User: The target is an acyl carrier protein from Micrococcales: MTVDRRRILAELPLPLGPDAGELDAIRMAIALEDACGVTLPEDAIDVVHLGRSEAIESLLCTLAGGERCAAS

The starting nanobody, numbered sequentially: QVQLQESGGGLVQAGGSLRVSCAASGRRLRLYAVAWFRQAPGKEREFLAAMSIEGNTEYGDSVRGRFTISRDYAKNSVDLQLDGLRPEDTAVYYCAAYRSLEPSPNEDEYHYWGQGTQVTVSS

Structure prediction before any mutation:
Amino acid sequence: MTVDRRRILAELPLPLGPDAGELDAIRMAIALEDACGVTLPEDAIDVVHLGRSEAIESLLCTLAGGERCAAS
Amino acid sequence: QVQLQESGGGLVQAGGSLRVSCAASGRRLRLYAVAWFRQAPGKEREFLAAMSIEGNTEYGDSVRGRFTISRDYAKNSVDLQLDGLRPEDTAVYYCAAYRSLEPSPNEDEYHYWGQGTQVTVSS
């Protein structure tokens, strides 16, 4: 039984607000790595990649080696 | 992932100072809590200082007031200034890192370690 990524994202404080900075992105990265059991690439630890659920879903799909997230 | 390398160790007389540096490659240290430990031959590893991602610091009781941890973002390093050195400070000094918002004195929390730098304090 795997952890449902959609449920994880629903529990996170997303989207990050307009004043969000690098520390907010780092907090999100730690939460995602803990919840999903992944290690995020360093160049993905910023507000652009981690500030919205849609962006996070795309990133996690890429890390899993999948391309389907872009097509849906 | 992050690869750590310590430098700045050497021989110094008692009462002297050294600055040891922990430089990282592969990853930016600002993304990690970073700590310094030391180990003398035949002794257990001892916590010295830690700095969280947010800049919060914690010091071991034996070095509080003598050692100062700081970050240098331009060099991607975390430094430990060693002042008032004594022969008892002779040890290999290690830096360590892990992904956390909080510093920790517990060596078991740290996932990445450098190879260490020797500090020797003569009387």
């Amino acid at each position: 039984m795997t952890v449902d990524r959609r449920r994880i994202l629903a529990e996170l404080p997303l989207p990050l607000g307009p004043d969000a900075g690098e520390l907010d992105a780092i907090r999100m990265a730690i939460a995602l790595e803990d919840a999903c059991g992944v290690t995020l690439p360093e160049d993905a630890i910023d507000v652009v990649h981690l500030g919205r659920s849609e962006a996070i879903e795309s990133l996690l799909c890429t890390l899993a080696g999948g391309e389907r997230c872009a097509a849906s | 992932q992050v690869q750590l390398q310590e430098s700045g160790g050497g021989l110094v007389q008692a009462g002297g100072s050294l600055r040891v540096s922990c430089a990282a490659s592969g990853r930016r240290l600002r993304l990690y809590a970073v700590a310094w430990f030391r180990q003398a031959p035949g002794k257990e590893r001892e916590f010295l200082a830690a700095m969280s991602i947010e800049g919060n610091t914690e010091y071991g009781d034996s070095v509080r007031g003598r050692f100062t941890i700081s970050r240098d973002y331009a060099k991607n390093s975390v430094d430990l200034q060693l002042d008032g050195l004594r022969p008892e400070d002779t040890a290999v000094y290690y830096c360590a890192a892990y992904r956390s918002l909080e510093p920790s004195p517990n060596e078991d929390e740290y996932h990445y370690w450098g190879q260490g730098t020797q500090v020797t304090v003569s009387s």

Where do they meet?

Reply: The site is mostly helical, with the target's hydrophobic L23, I26 and I30 lying among acidic E22 and E33 and basic R27. Target loops add L40 and another acid, E42. All three binder CDR loops make contact. Every structure and outcome here is a prediction, untested by experiment.

User: What does R99K in CDR3 do?

Reply: It outperforms the start in silico and becomes the working design. Lysine keeps arginine's salt bridge to target E33 and adds packing against target I30. Binder R27 also reaches E33, and binder R30 gains contacts, though some packing is lost elsewhere.

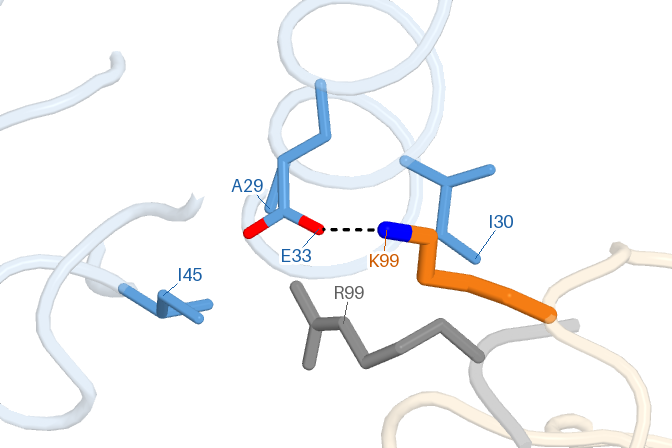
R99K beside target I30 and E33, with the old side chain gray, the new one orange and target residues blue. The close-ups each come from a single predicted structure, whose polar contacts are dashed; some don't hold up in repeat predictions, and the text doesn't count them.

User: What about R27M and R30M in CDR1?

Reply: The pair is far less likely to bind, by the model, and has no reliable placement. Binder R27 bridges to target E33 and E42, and binder R30 to E22 and E42. Uncharged methionine cannot replace those bridges, which probably explains the drop.

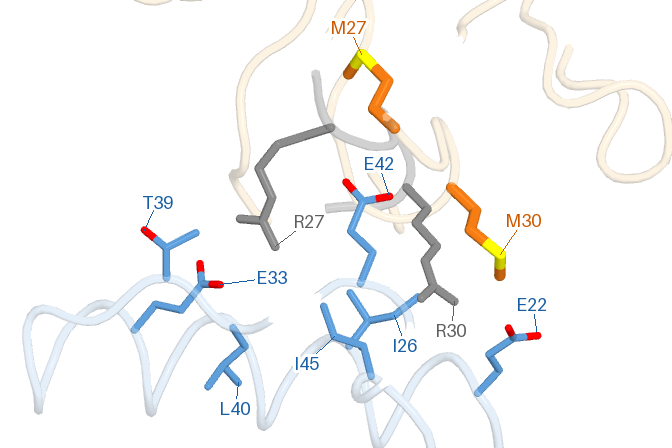
R27M and R30M near target E22, E33 and E42.

User: And R27N, R28T and R30L?

Reply: This variant underperforms badly in silico, with its position uncertain. It strips three positive charges from CDR1, where all three arginines contact target E42. Their separate costs are unknown.

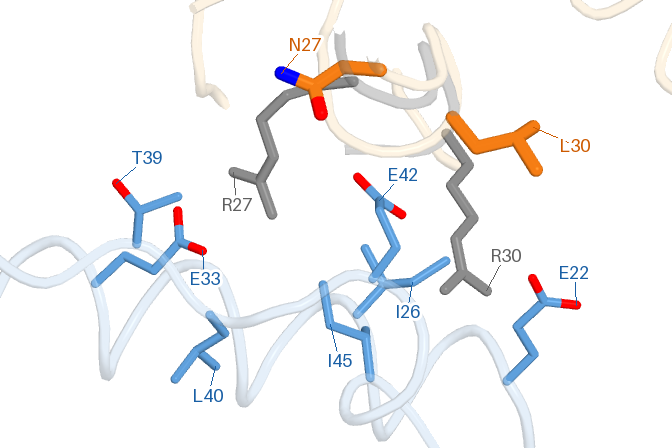
R27N and R30L, overlaid on the working design's pose, near target E22, E33 and E42.

User: How do R27Y, K99R and L101V fare?

Reply: They underperform in silico, leaving no dependable pose. Tyrosine cannot form binder R27's salt bridges, and valine shortens a CDR3 side chain that rests against the target's R27. Arginine 99 works in the starting pose, so the other changes are likelier causes.

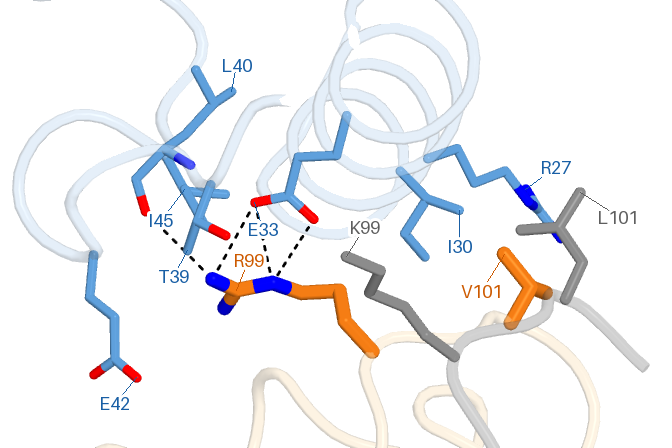
K99R and L101V with target R27, I30 and E33.

User: What happens with R27K and S100A?

Reply: Binding becomes much less likely, by the model, and no clear arrangement emerges. Binder S100 in CDR3 only grazes target I30, so suspicion falls on R27K. Lysine keeps the charge, but may not span two acids and the target's L40 backbone as arginine's broad tip does.

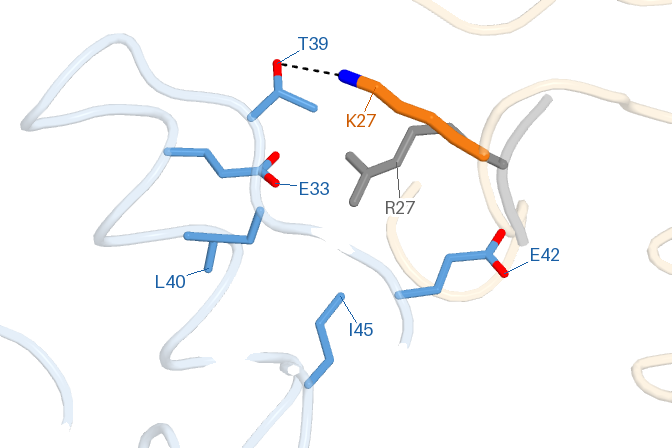
R27K near target E33, L40 and E42.

User: What about R30D and L31I, with E54W in CDR2?

Reply: In silico they underperform heavily and cannot be placed reliably. Aspartate would face target E22 and E42, inviting repulsion, while tryptophan removes binder E54's salt bridge to target R27. Either could mask the subtler change at binder L31, which lies against target I26 and I45.

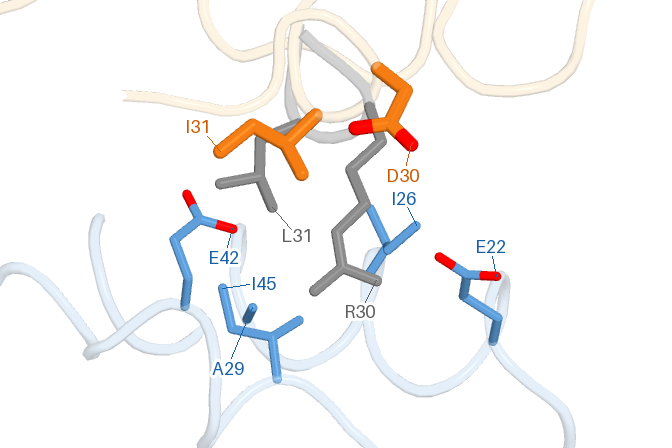
R30D and L31I, superimposed on the working design's pose, near target E22, I26 and E42.

User: And R28Y, R30N and K99H?

Reply: The model makes this variant far less likely to bind, with no trustworthy pose. Binder residues facing target E22, E33 and E42 all become neutral or mostly neutral, plausibly weakening attraction across the site.

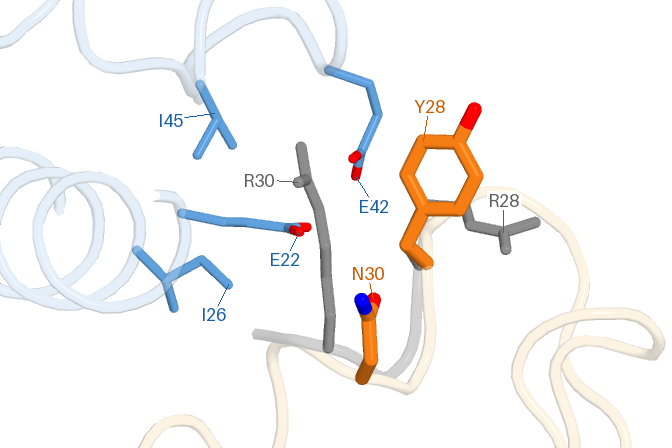
R28Y and R30N, laid onto the working design's pose, near target E22 and E42.

User: What comes of L31I with P103A in CDR3?

Reply: The pair outperforms the working design in silico and replaces it. Binder I31 keeps target I26 and trades I45 for I30, so its branched shape may suit the helix. The binder loses R27's bridge and R28's backbone hydrogen bond to target E42. Position 103 makes no lasting contact, but its contribution cannot be excluded.

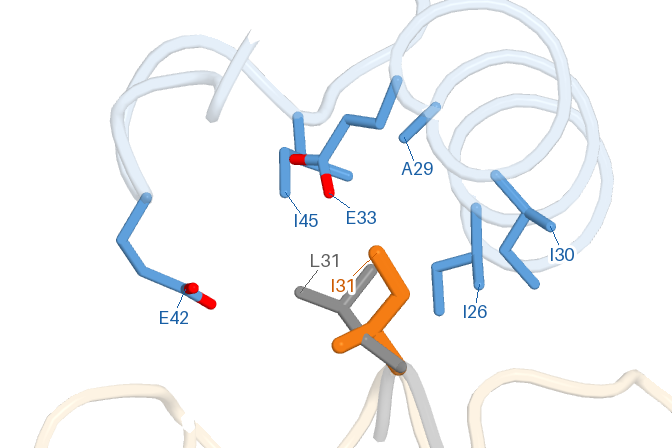
L31I among target I26, I30 and I45.

User: How about R28F and S100R?

Reply: They underperform sharply in silico, and the pose is uncertain. Phenylalanine removes a positive charge beside target E42, while arginine puts bulk and charge near hydrophobic target I30. Either could be responsible.

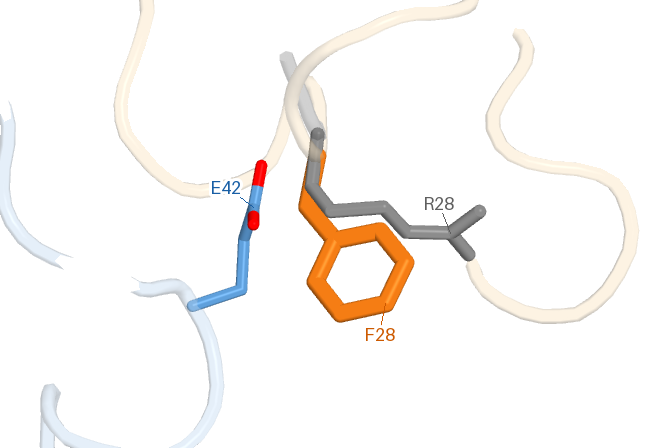
R28F beside target E42.

User: And K99R with L101S?

Reply: This design is more likely to bind, by the model, and is carried forward. Where lysine bridges only to target E33, arginine also reaches D34 and packs against I30. Binder S101 merely brushes target R27 and I30, while binder I31 picks up target A29 and binder I53 picks up L23. Since lysine wins earlier, arginine's advantage may depend on its surroundings, perhaps the room left by serine.

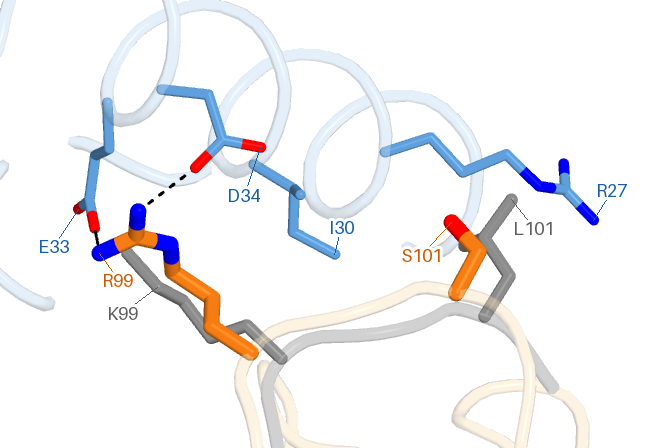
K99R and L101S with target R27, I30, E33 and D34.

User: What do E58Y in CDR2 and Y98R and E107P in CDR3 do?

Reply: Together they underperform in silico. None of these binder positions touches the target consistently, before or after, so contacts do not explain the loss.

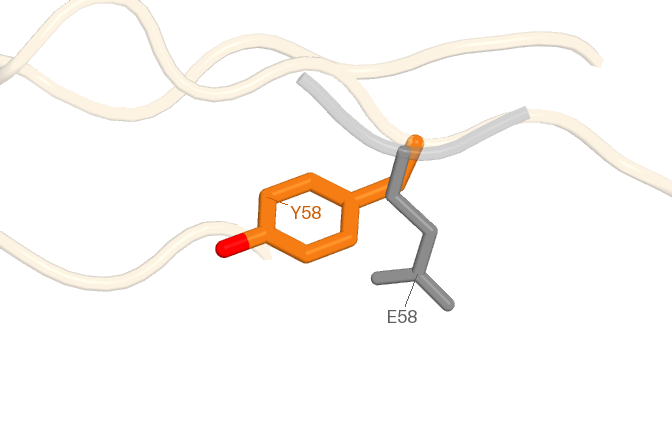
E58Y, with no target residue close enough to show.

User: What about I53W and E54M in CDR2?

Reply: Binding is far less likely, by the model, which finds no convincing placement. Binder I53 sits against target L23 and I26, where tryptophan may be too large. Methionine also gives up the salt bridge to target R27.

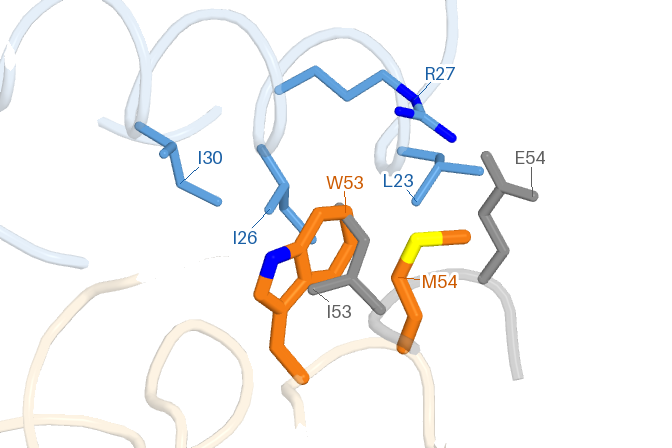
I53W and E54M near target L23, I26 and R27.

User: And R28K, E58Y and S100A?

Reply: They perform about level with the working design in silico, so it stays. Binder K28 leans on target E42 as arginine does, A100 still skims target I30, and Y58 makes no regular contact.

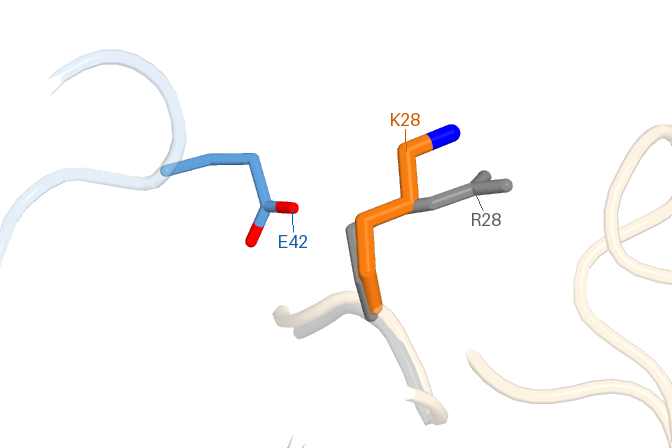
R28K beside target E42.

User: How do R28K, E54D and Y98R fare?

Reply: The variant is less likely to bind, by the model. The shorter binder D54 keeps target L23 but loses target R27, and binder I31 and R99 each shed some packing. Y98R makes no steady contact, yet it appears in another losing variant and may disturb CDR3.

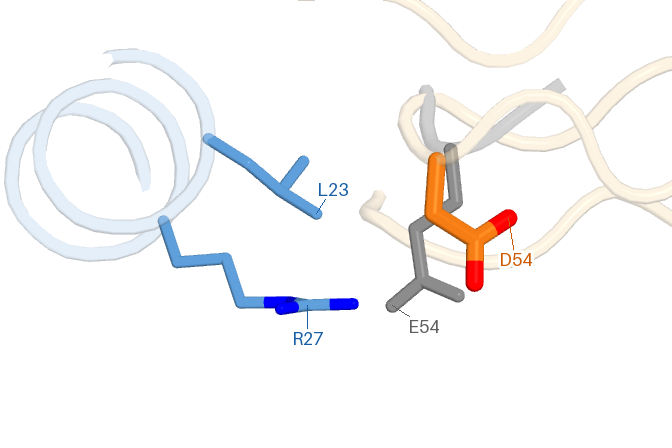
E54D near target L23 and R27.

User: What about A33S in CDR1 with S100A?

Reply: The model finds binding about equally likely, and neither change is kept. Binder position 33 stays out of regular contact, and position 100 only brushes target I30 with either small side chain.

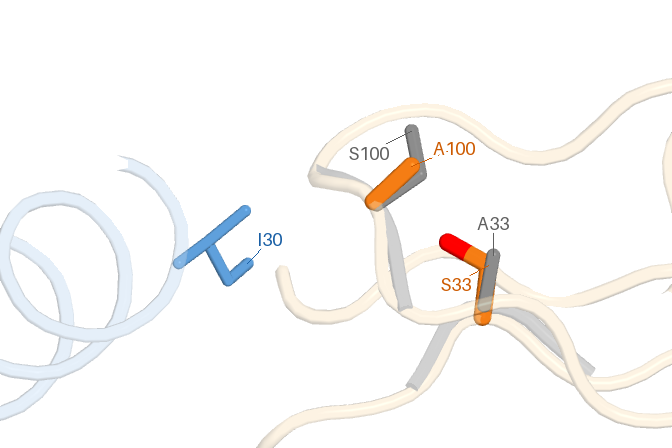
A33S and S100A, with target I30.

User: And R28K, E54D and S100A?

Reply: This combination outperforms the working design in silico and takes its place. Binder K28 and A100 preserve the old contacts, while D54 keeps target L23 and again loses target R27. That salt bridge appears dispensable here, though contacts do not explain the gain. The losing version has Y98R instead of S100A, adding to the suspicion against Y98R.

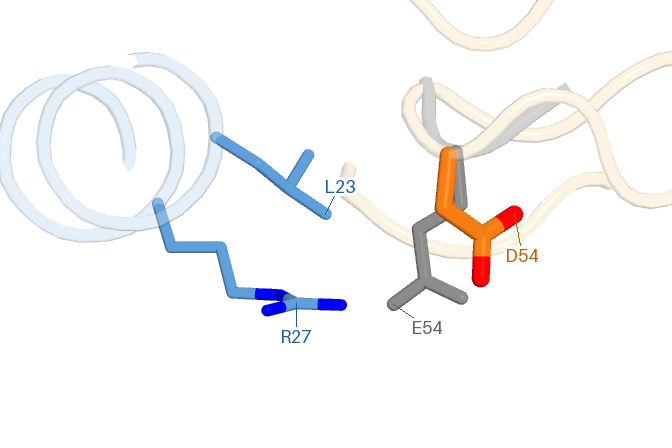
E54D with target L23 and R27.

User: What does R30S do?

Reply: It underperforms severely in silico, with no reliable pose. Binder R30 bridges to target E22 and E42, packs against I26 and I45, and hydrogen-bonds to the backbone of E42 and I45. Serine lacks both the charge and the reach, and this lone change shows how much the prediction depends on that arginine.

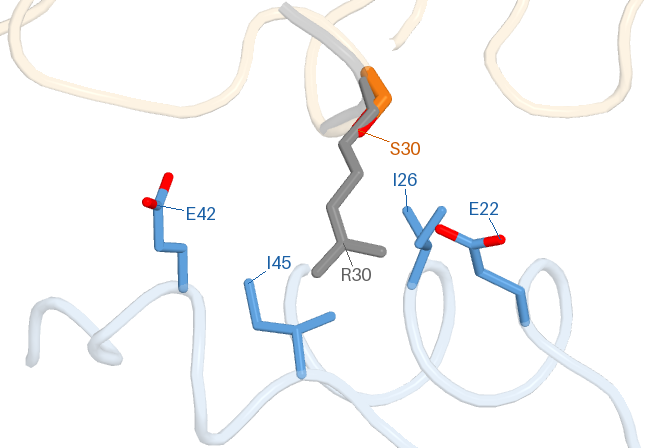
R30S near target E22, I26, E42 and I45.

User: Which design is best overall?

Reply: The one carrying R28K, L31I, E54D, S100A, L101S and P103A, with arginine restored at 99. It has a confidently predicted interface and is far more likely to bind than the start, by the model.

Its sequence: QVQLQESGGGLVQAGGSLRVSCAASGRKLRIYAVAWFRQAPGKEREFLAAMSIDGNTEYGDSVRGRFTISRDYAKNSVDLQLDGLRPEDTAVYYCAAYRASEASPNEDEYHYWGQGTQVTVSS

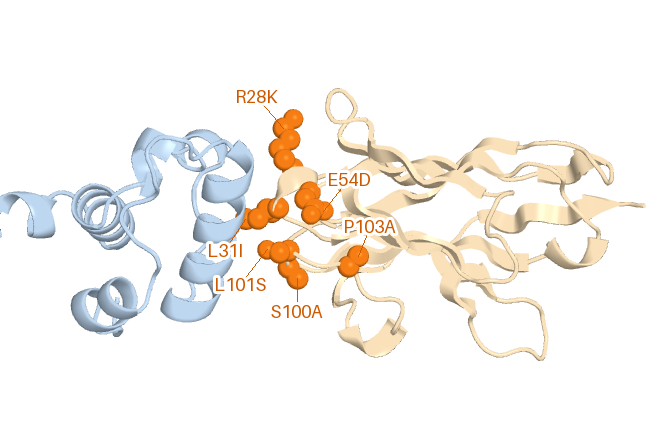
The final complex, with the target pale blue, the binder pale orange and side chains that differ from the start as orange spheres.

User: What does this target want from a binder?

Reply: The predictions favor positive side chains against its acids, around a compact hydrophobic contact. Arginine at binder position 30, facing target E22 and E42, has the clearest support. Arginine also looks preferred at binder 27, for target E33 and the L40 backbone. Binder 28 and 99 accept lysine or arginine, with R99 reaching both target E33 and D34 alongside S101.

Isoleucines at binder 31 and 53 cover the target's L23, I26, A29 and I30. The best designs keep an acid at binder 54 and a small residue at 100. The predictions discourage removing CDR1's positive charges and, less certainly because the changes come in groups, placing bulky residues at 53, 54 or 100, or arginine at 98.